Mutating a minibinder against a guanylate cyclase domain-containing protein

The target is a guanylate cyclase domain-containing protein from Nitrososphaerota.

Target sequence: MKQFVVIPRFEEKSTEVVYFEPRVVLIVKGESITWINRDSRVHNLTSGDANSSLPSPFFQTGSMLPGESTTVKIDSNQQSIPYYCSMHPSERGVIGIFPTKEDQMSETEKSKILDDVNLSTLDNPNQKILTRLQRQLDPAIIEYLSDPHASLIQNKVMTIVFWDISNFSRLTEMLKDHPELIAVFLNEYLGIAVPIIHEYGGIVDKFIGDGILAYFGFKERDYDGSIGATNATLAALKLKKSFQTFKQNWLGIWKTVTNFDIKIDVKCGINTGSVLVGLMGSEERDQFTVIGTHVNLASRLEGVVEADQIVISQYTKVKVAEKFNLETVRISDKIKAFEDILEYYIVLGSKN

Starting binder sequence: MDFKKLVEEVEEKYNDKKKDIGEFLDKKLSKEEQKDFLKYLINEVAEIGYGNEEKSEELDVLNEMIEGLYEVNPEIFEEYDKERL

Structure prediction before any mutation:
């Protein structure tokens, strides 16, 4: 009744398509599959099309540390379910599903499923191009747009976050003769920040130089915005903490190529409110993005952060104040679109 | 219709006191003109981009006009969606 699939030790540098063992696992509808991670790396398996990195809703294992196993019951009417590792999309497998145990014992039915799977997993140059293009969108948005009934523009209460790196312009000036060091630093930073955003249910809208625009509460039934506001604030605290460890290696490297004292930290502005979200732009270039005065307020709040702090609006504060220690800062100038805004809040940490 | 001049007119007329921008636009523009203006406004927001300190006040005005149109004539947003299918 249980079937096993092994994640073998893969070579870390390979970009070639590789398969779990067995490549095709055959089950009866409603049976369970146990994945065993025998690799030295973490893996997270998700149903979907590996060529396009498009997830599907049939299963996900979650993260599996080396030596861990995960068991998932597969109760689907599909004849087959392709799947891949979301961390290493070249790692692939397929679940073949028989309606009955009698069909599973048939060599004719087994051969039919295996032939269908082999035809569907052939490499396709157009799929490689599509995969590259689709990596410019957050995976959750790709899934949303695959629903033909999905609204393209909607008004939704969400929490908007703008992250930035303090003093990044000064850093680029000091390292102007070493642009490769700036590029590697930024790519490594994004490799830390994006997974933290996703861990808390956030969606990355776009990168703006060293900055990140993200929103929270899109996938949830978050009628008053409280879930998105809480998760955004937690993500900000985690990224601030993770950046402290991350930057120490880079401060050491930069001291070898400049005599300037470089001070950088991550900072952000957070706001909660009704925004328009959807596919918007010109006929030549669309983006799935957020627009509205509440989006601009989050951007403006990020712009006033001088001490590498997490700043939230009063609209976010009313959703999260019981969960976080906050310091009030009064605003001397009105924000045109929000004439009633008189203060913002610095997030000092979670309450115990 | 010169949409840039219309944006400047809204900025000038509502500079000192906020008024219902949506109702102003609904009186000034036919529904077909509102559709065309919505496309213009969305494109301008995208061209400016967030985080532009020099144009942050202009971005507020553009967003207020988009939100005003949504409040008075949400159906032009459904039509915007249909044209992008």
């Amino acid at each position: 009744m249980k079937q096993f699939v092994v994640i073998p030790r893969f070579e870390e540098k390979s970009t070639e398509v590789v398969y779990f063992e067995p490549r095709v696992v055959l089950i009866v509808k409603g049976e369970s599959i146990t994945w065993i991670n025998r690799d030295s790396r973490v893996h997270n398996l998700t149903s979907g099309d590996a060529n396009s990195s498009l997830p599907s809703p049939f299963f996900q294992t979650g993260s599996m540390l080396p030596g861990e196993s995960t068991t998932v019951k597969i109760d689907s009417n599909q004849q087959s379910i392709p799947y891949y590792c979301s961390m290493h999309p070249s790692e692939r497998g397929v679940i073949g599903i028989f309606p009955t145990k009698e069909d599973q014992m048939s060599e004719t039915e087994k051969s039919k499923i295996l032939d269908d799977v082999n035809l569907s997993t052939l490499d396709n140059p157009n799929q490689k191009i599509l995969t590259r293009l689709q990596r410019q969108l957050d995976p959750a948005i790709i899934e949303y747009l695959s629903d033909p009934h999905a609204s393209l523009i909607q008004n939704k209460v969400m929490t908007i976050v703008f992250w930035d790196i303090s003093n990044f312009s000064r850093l680029t000036e000091m390292l102007k003769d070493h642009p490769e060091l700036i590029a590697v630093f930024l790519n490594e930073y994004l490799g830390i920040a994006v997974p933290i955003i996703h861990e808390y249910g956030g969606i990355v809208d776009k990168f703006i130089g060293d900055g990140i625009l993200a929103y929270f509460g899109f996938k949830e039934r978050d009628y008053d915005g409280s879930i998105g506001a809480t998760n955004a604030t937690l993500a900000a605290l985690k990224l601030k903490k993770s950046f402290q460890t991350f930057k120490q290696n880079w401060l050491g490297i930069w001291k070898t190529v400049t005599n300037f004292d470089i001070k950088i930290d991550v900072k952000c502005g957070i706001n909660t409110g009704s925004v328009l979200v959807g596919l918007m732009g010109s006929e030549e270039r669309d983006q799935f993005t957020v627009i509205g005065t509440h989006v601009n307020l989050a951007s403006r709040l990020e712009g006033v952060v001088e001490a590498d702090q997490i700043v939230i609006s009063q609209y976010t504060k009313v959703k999260v104040a019981e969960k976080f220690n906050l310091e009030t800062v009064r605003i001397s100038d009105k924000i045109k679109a929000f004439e009633d805004i008189l203060e913002y809040y610095i997030v000092l940490g979670s309450k115990n | 219709m010169d949409f840039k001049k219309l944006v400047e007119e809204v900025e000038e007329k509502y500079n000192d006191k906020k008024k219902d921008i949506g109702e102003f636009l609904d009186k000034k523009l036919s529904k077909e003109e509102q559709k065309d203006f919505l496309k213009y406004l969305i494109n301008e927001v995208a061209e400016i981009g967030y985080g532009n300190e020099e144009k942050s006040e202009e971005l507020d005005v553009l967003n207020e006009m988009i939100e005003g149109l949504y409040e008075v004539n949400p159906e032009i947003f459904e039509e915007y969606d249909k044209e992008r299918l």

All structures and binding effects described here are computed predictions, not experimental measurements.

Do K18V and V61Y together disrupt the binder's association with the target? The binder's Lys18, in helix 2, has no lasting target contact, and its Val61, in helix 4, grazes the target's Lys336.

Prediction: No, association is essentially unaffected. Neither new side chain settles against the target, which probably explains the indifference. The starting design remains the reference, the best binder so far.

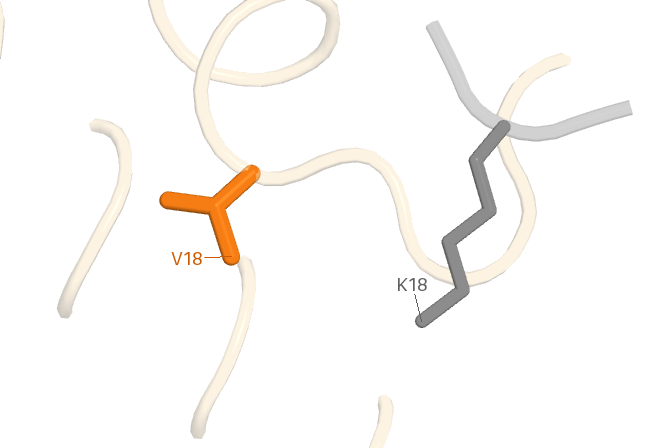
K18V, with the old binder laid onto the new pose and no target residue near enough to draw; in close-ups the old side chain is gray, the new one orange and target residues blue. Here and below, any dashes link polar atoms that lie close in one sampled model; the text goes by what most predictions agree on, which may be fewer bonds.

Is this binder improved by V61A and N63K? Val61 is peripheral, while Asn63, also in helix 4, rests against the target's Gly292 and Thr293 and hydrogen-bonds to the Gly292 backbone.

Prediction: It appears not; binding worsens greatly. The binder finds no reliable placement, so new contacts cannot be read. A long, positive lysine may fit poorly at the start of the target's helix, although V61A could share the blame. Both are discarded.

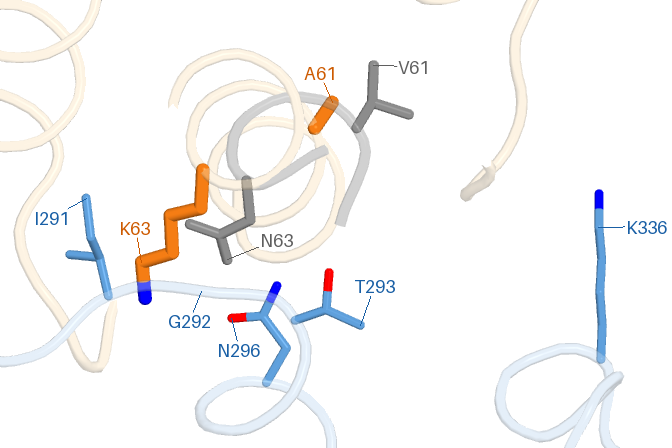
N63K and V61A, with target residues Ile291, Gly292, Thr293, Asn296 and Lys336.

Judge the K18W and F77V variant: does binding to the target drop? Lys18 is clear of the interface, and Phe77, in helix 5, lies against the target's Leu276.

Prediction: Yes, it drops. Trp18 stays out of contact. Val77 touches the target's Ile153 and Leu276, but the binder's Tyr70 loses Leu276. Valine may be too small for this hydrophobic patch, though its effect is not isolated. Neither mutation is kept.

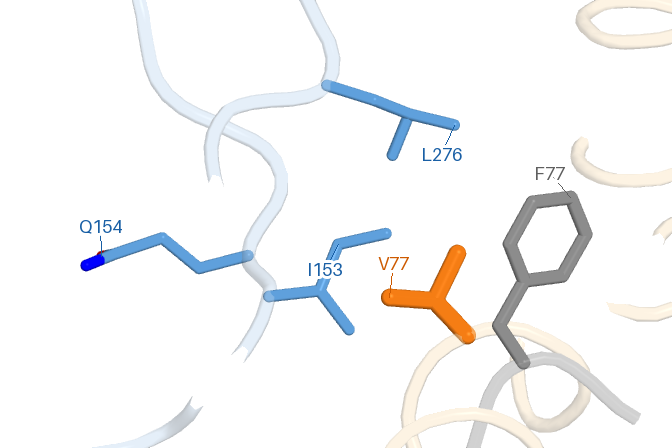
F77V, with target residues Ile153, Gln154 and Leu276.

Tighter or looser binding after D60S? Asp60, in helix 4, hydrogen-bonds to the target's Asn296, forms a salt bridge with Arg300 and touches Ala337.

Prediction: Neither, really. Ser60 only brushes the target's Thr293 and Asn296. The salt bridge may be worth little, or new contacts from the binder's Ile42 and Tyr50 may compensate. Asp60 stays.

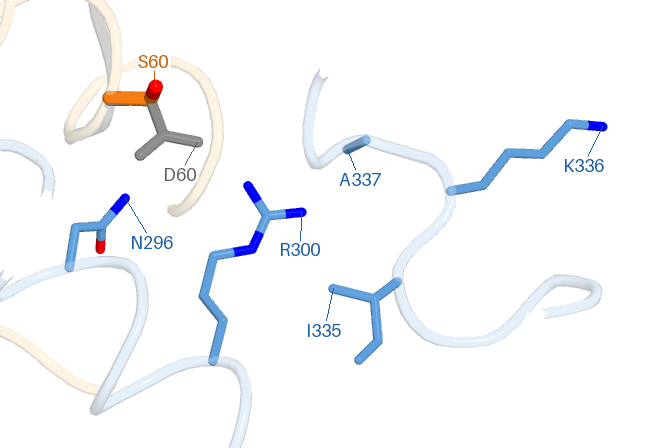
D60S, with target residues including Asn296, Arg300 and Ala337.

Is the D81A variant a poorer binder of the target than the reference? Asp81, in helix 5, sits against the target's Leu152 and Ile153 and hydrogen-bonds to the Ile153 backbone.

Prediction: No, it is a better binder. Ala81 keeps both packing contacts without the hydrogen bond. The binder's Glu78 now bonds to the target's Leu152 backbone, and its Ala46 meets the target's Ser282. A methyl group probably suits these greasy neighbors better than a carboxylate, which is costly to strip of water. This variant becomes the reference.

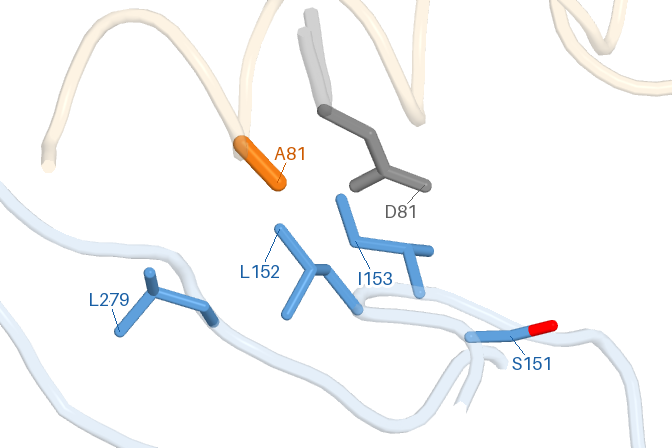
D81A, with target residues Ser151, Leu152, Ile153 and Leu279.

Does E78D leave the binder binding the target better or worse than the reference? Glu78, in helix 5, leans on the target's Leu152 and hydrogen-bonds to its backbone.

Prediction: Neither; binding looks about equal. The shorter Asp78 gives up those contacts and just reaches the target's Ile153, suggesting that the hydrogen bond is dispensable. Glu78 is retained.

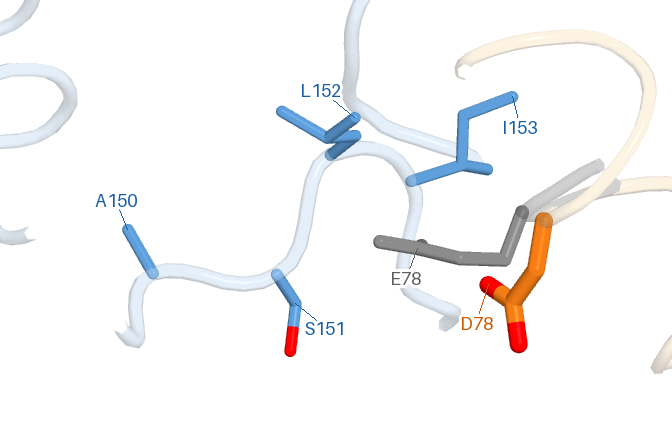
E78D, with target residues Ala150, Ser151, Leu152 and Ile153.

Do E78R and R84D disrupt association with the target? Glu78 contacts the target's Leu152. Arg84, also in helix 5, forms a salt bridge with the target's Asp286 and hydrogen-bonds to the backbones of Gly281 and Ser282.

Prediction: Yes, association is severely disrupted. Arg78 has no stable partner, and Asp84 puts a negative charge beside the target's Asp286. Trading attraction for repulsion is the likeliest cause, though the two mutations are not separated. Both are dropped.

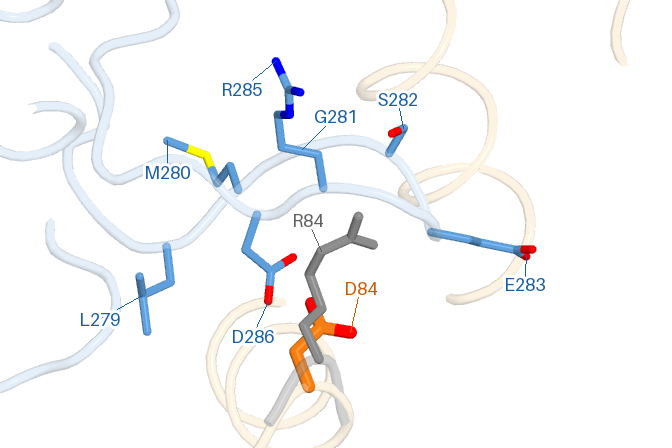
R84D, with target residues including Gly281, Ser282 and Asp286.

Is this binder improved by E67I and L85Y? Glu67, in helix 4, lies against the target's Gly292 and Thr293, hydrogen-bonding to both the side chain and backbone of Thr293. The terminal Leu85 touches the target's Leu279.

Prediction: It appears not; binding worsens. Ile67 contacts the target's Leu276 instead, while Tyr85 stays on Leu279. The binder's Glu64 picks up a hydrogen bond to Thr293, but may not replace what Glu67 supplied; the bulkier tyrosine could also contribute. The reference is unchanged.

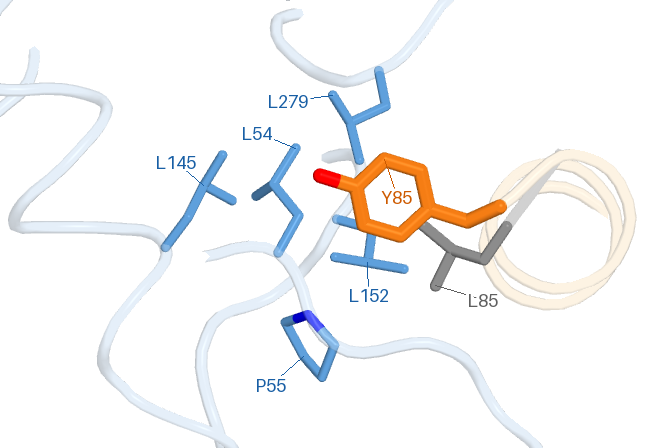
L85Y, with target residues including Leu145, Leu152 and Leu279.

Judge the I42E and A81E variant: does binding drop? Ile42, in helix 3, rests on the target's Met280 and Gly281, and Ala81 on its Leu152 and Ile153.

Prediction: Yes, it drops steeply. Glu42 still touches Met280 and bonds to the Gly281 backbone. Glu81 shifts to the target's Leu279, near the like charge of Asp286. Both mutations put charge against nonpolar surface, so either or both could be responsible. Neither is carried forward.

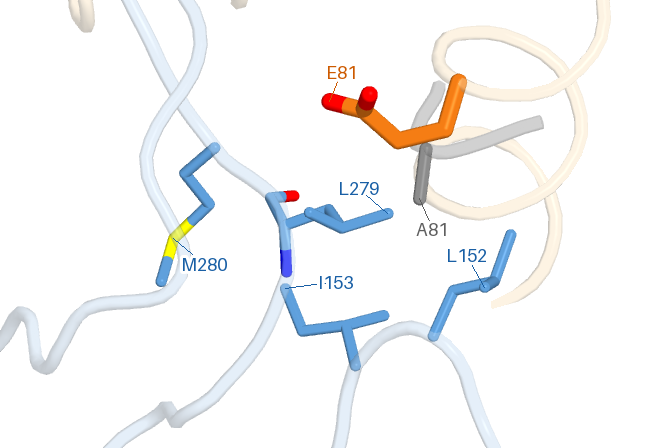
A81E, with target residues Leu152, Ile153, Leu279 and Met280.

Tighter or looser binding after Y80G? Tyr80, in helix 5, covers the target's Ile153 and Met280 and hydrogen-bonds to the Gly281 backbone.

Prediction: Neither, really. Gly80 makes no lasting contact, but the binder's Ile42, Glu78 and Ala81 gain contacts with the target's Ile291, Ile153 and Leu279, respectively. These adjustments may offset the missing ring. Tyr80 stays.

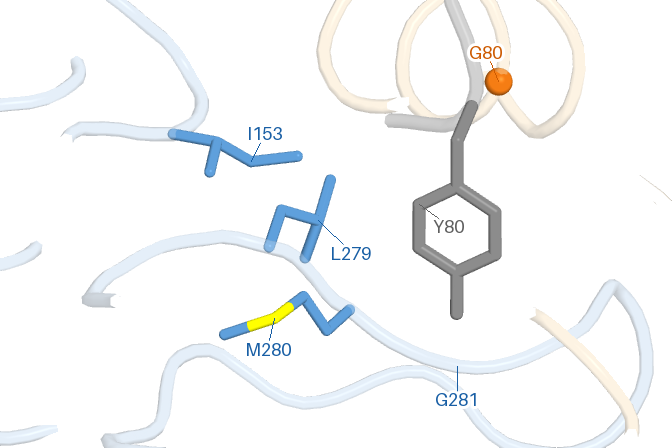
Y80G, with target residues Ile153, Leu279, Met280 and Gly281.

Is the G51D variant a poorer binder than the reference? Gly51, in the loop between helices 3 and 4, hydrogen-bonds through its backbone to the target's Ser299.

Prediction: No, an equivalent binder. Asp51 touches the target's Ile208, and the backbone of the binder's Tyr50 takes over the bond to Ser299. The loop seems able to adapt. The mutation is not adopted.

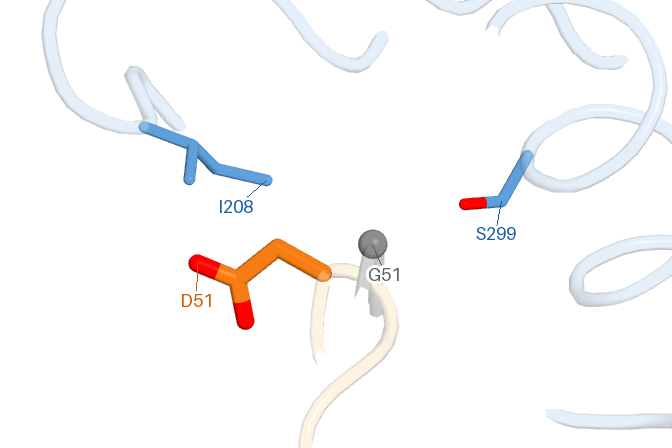
G51D, with target residues Ile208 and Ser299.

Does I42K leave binding better or worse than in the reference? Ile42 is the helix 3 residue nestled against the target's Met280 and Gly281.

Prediction: Worse. Lys42 reaches the target's Met280 and Ile291, but the binder's Asn43, Ala46 and Tyr50 each lose a contact. Charges of both signs have now appeared here in variants predicted to bind less well, suggesting a site that prefers a hydrophobic side chain. Ile42 stays.

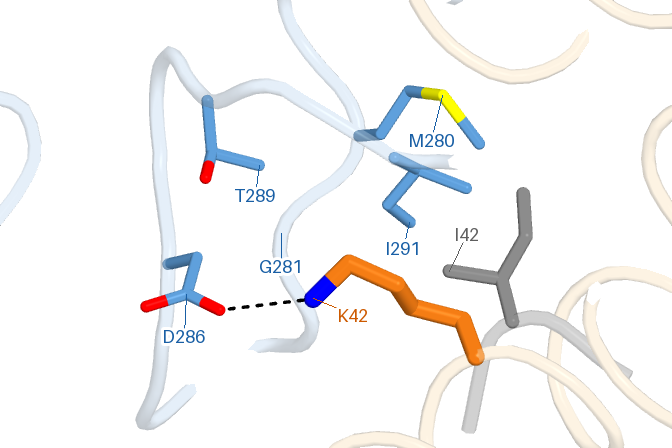
I42K, with target residues including Met280, Gly281 and Ile291.

Does E57Q disrupt association with the target? Glu57, in helix 4, only skims the target's Arg300 and Lys336.

Prediction: No, association is about the same. Gln57 skims the same residues, so the charge apparently adds little at this distance. Glu57 is kept.

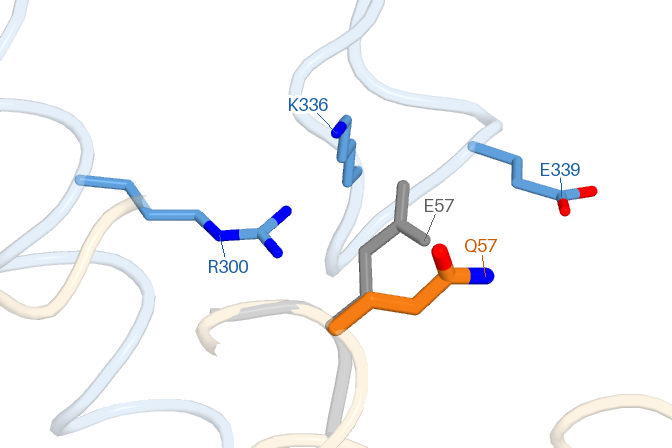
E57Q, with target residues Arg300, Lys336 and Glu339.

Is this binder improved by F77Y and Y80L? In the reference, Phe77 contacts the target's Ile153 and Leu276, while Tyr80 contacts Ile153, Met280 and the Gly281 backbone.

Prediction: It appears not; binding worsens. Tyr77 keeps the same partners, and Leu80 has none that last. Since glycine is tolerated at position 80, suspicion falls on the new hydroxyl at 77, amid hydrophobic residues, though leucine may have its own cost. Both are set aside.

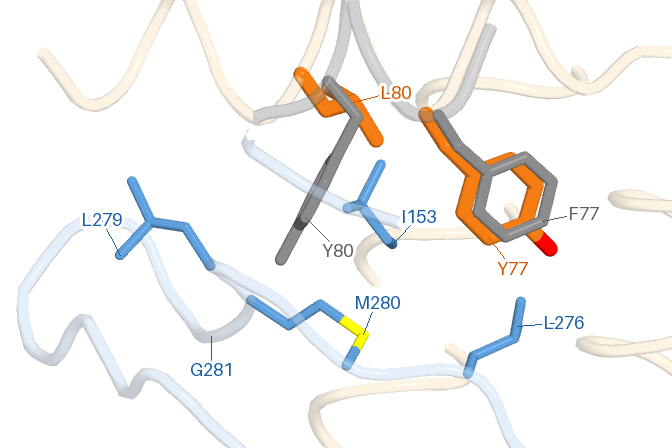
F77Y and Y80L, with target residues Ile153, Leu276, Leu279, Met280 and Gly281.

Judge the N15G and N63D variant: does binding drop? Asn15 lies in a binder loop without steady target contact. Asn63 adjoins the target's Gly292 and Thr293 and hydrogen-bonds to the Gly292 backbone.

Prediction: No, it climbs. Gly15 stays off the interface, and Asp63 keeps the packing without the hydrogen bond. The binder's Ile42, Val45 and Tyr50 gain contact with the target's Ile291, while its Ile66 loses it. A negative charge may suit the partially positive start of the target helix at Thr293, although an indirect effect of Gly15 cannot be excluded. This variant becomes the reference.

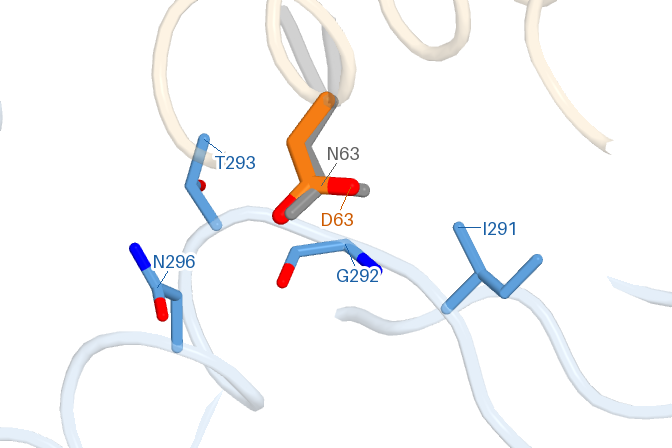
N63D, with target residues Ile291, Gly292, Thr293 and Asn296.

Tighter or looser binding after Y50V and D63I? The loop residue Tyr50 spans the target's Phe162, Ile291, Val295 and Asn296 and hydrogen-bonds to the Gly292 backbone. Asp63 sits by Gly292 and Thr293.

Prediction: Looser. Val50 retains only Phe162. Ile63 touches Ile291, Gly292 and Thr293, but the binder's Ile42 and Val45 come away from Ile291. Losing the broad ring, the charge or both could explain the decline. Neither mutation is kept.

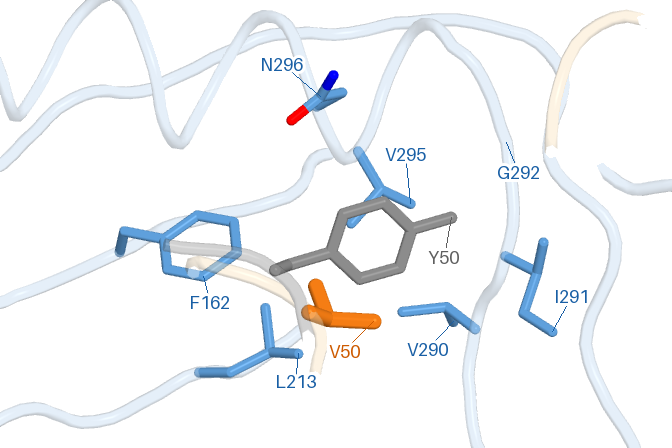
Y50V, with target residues including Phe162, Ile291, Gly292, Val295 and Asn296.

The best design overall carries N15G, N63D and D81A. It is predicted to bind far better than the starting design, with a confidently modelled interface.

Final binder sequence: MDFKKLVEEVEEKYGDKKKDIGEFLDKKLSKEEQKDFLKYLINEVAEIGYGNEEKSEELDVLDEMIEGLYEVNPEIFEEYAKERL

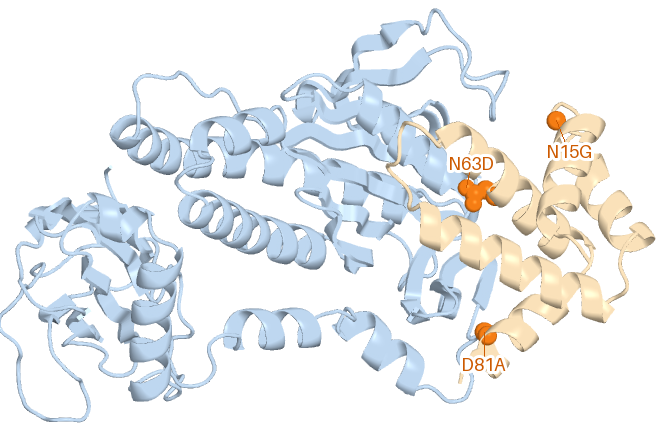
The whole final complex, with the target pale blue, the binder pale orange and side chains that differ from the start as orange spheres.

What does this target want from a binder? The predictions favor nonpolar side chains on its hydrophobic surfaces: isoleucine at binder position 42, against Met280 and Ile291, and alanine at 81, against Leu152 and Ile153. On the less certain evidence of paired mutations, they also favor Phe77 over the target's Ile153 and Leu276, Tyr50 across its Phe162 and Val295, Asp63 and Glu67 by the start of its Thr293 helix, and Arg84 opposite its Asp286.

They argue against charge at binder positions 42 and 81, and more tentatively against lysine at 63, an acid at 84, isoleucine at 67, valine at 50, and valine or tyrosine at 77. Positions 51, 57, 60, 78 and 80 each tolerate a substitution, so even a modelled salt bridge or a well-placed ring is not always essential.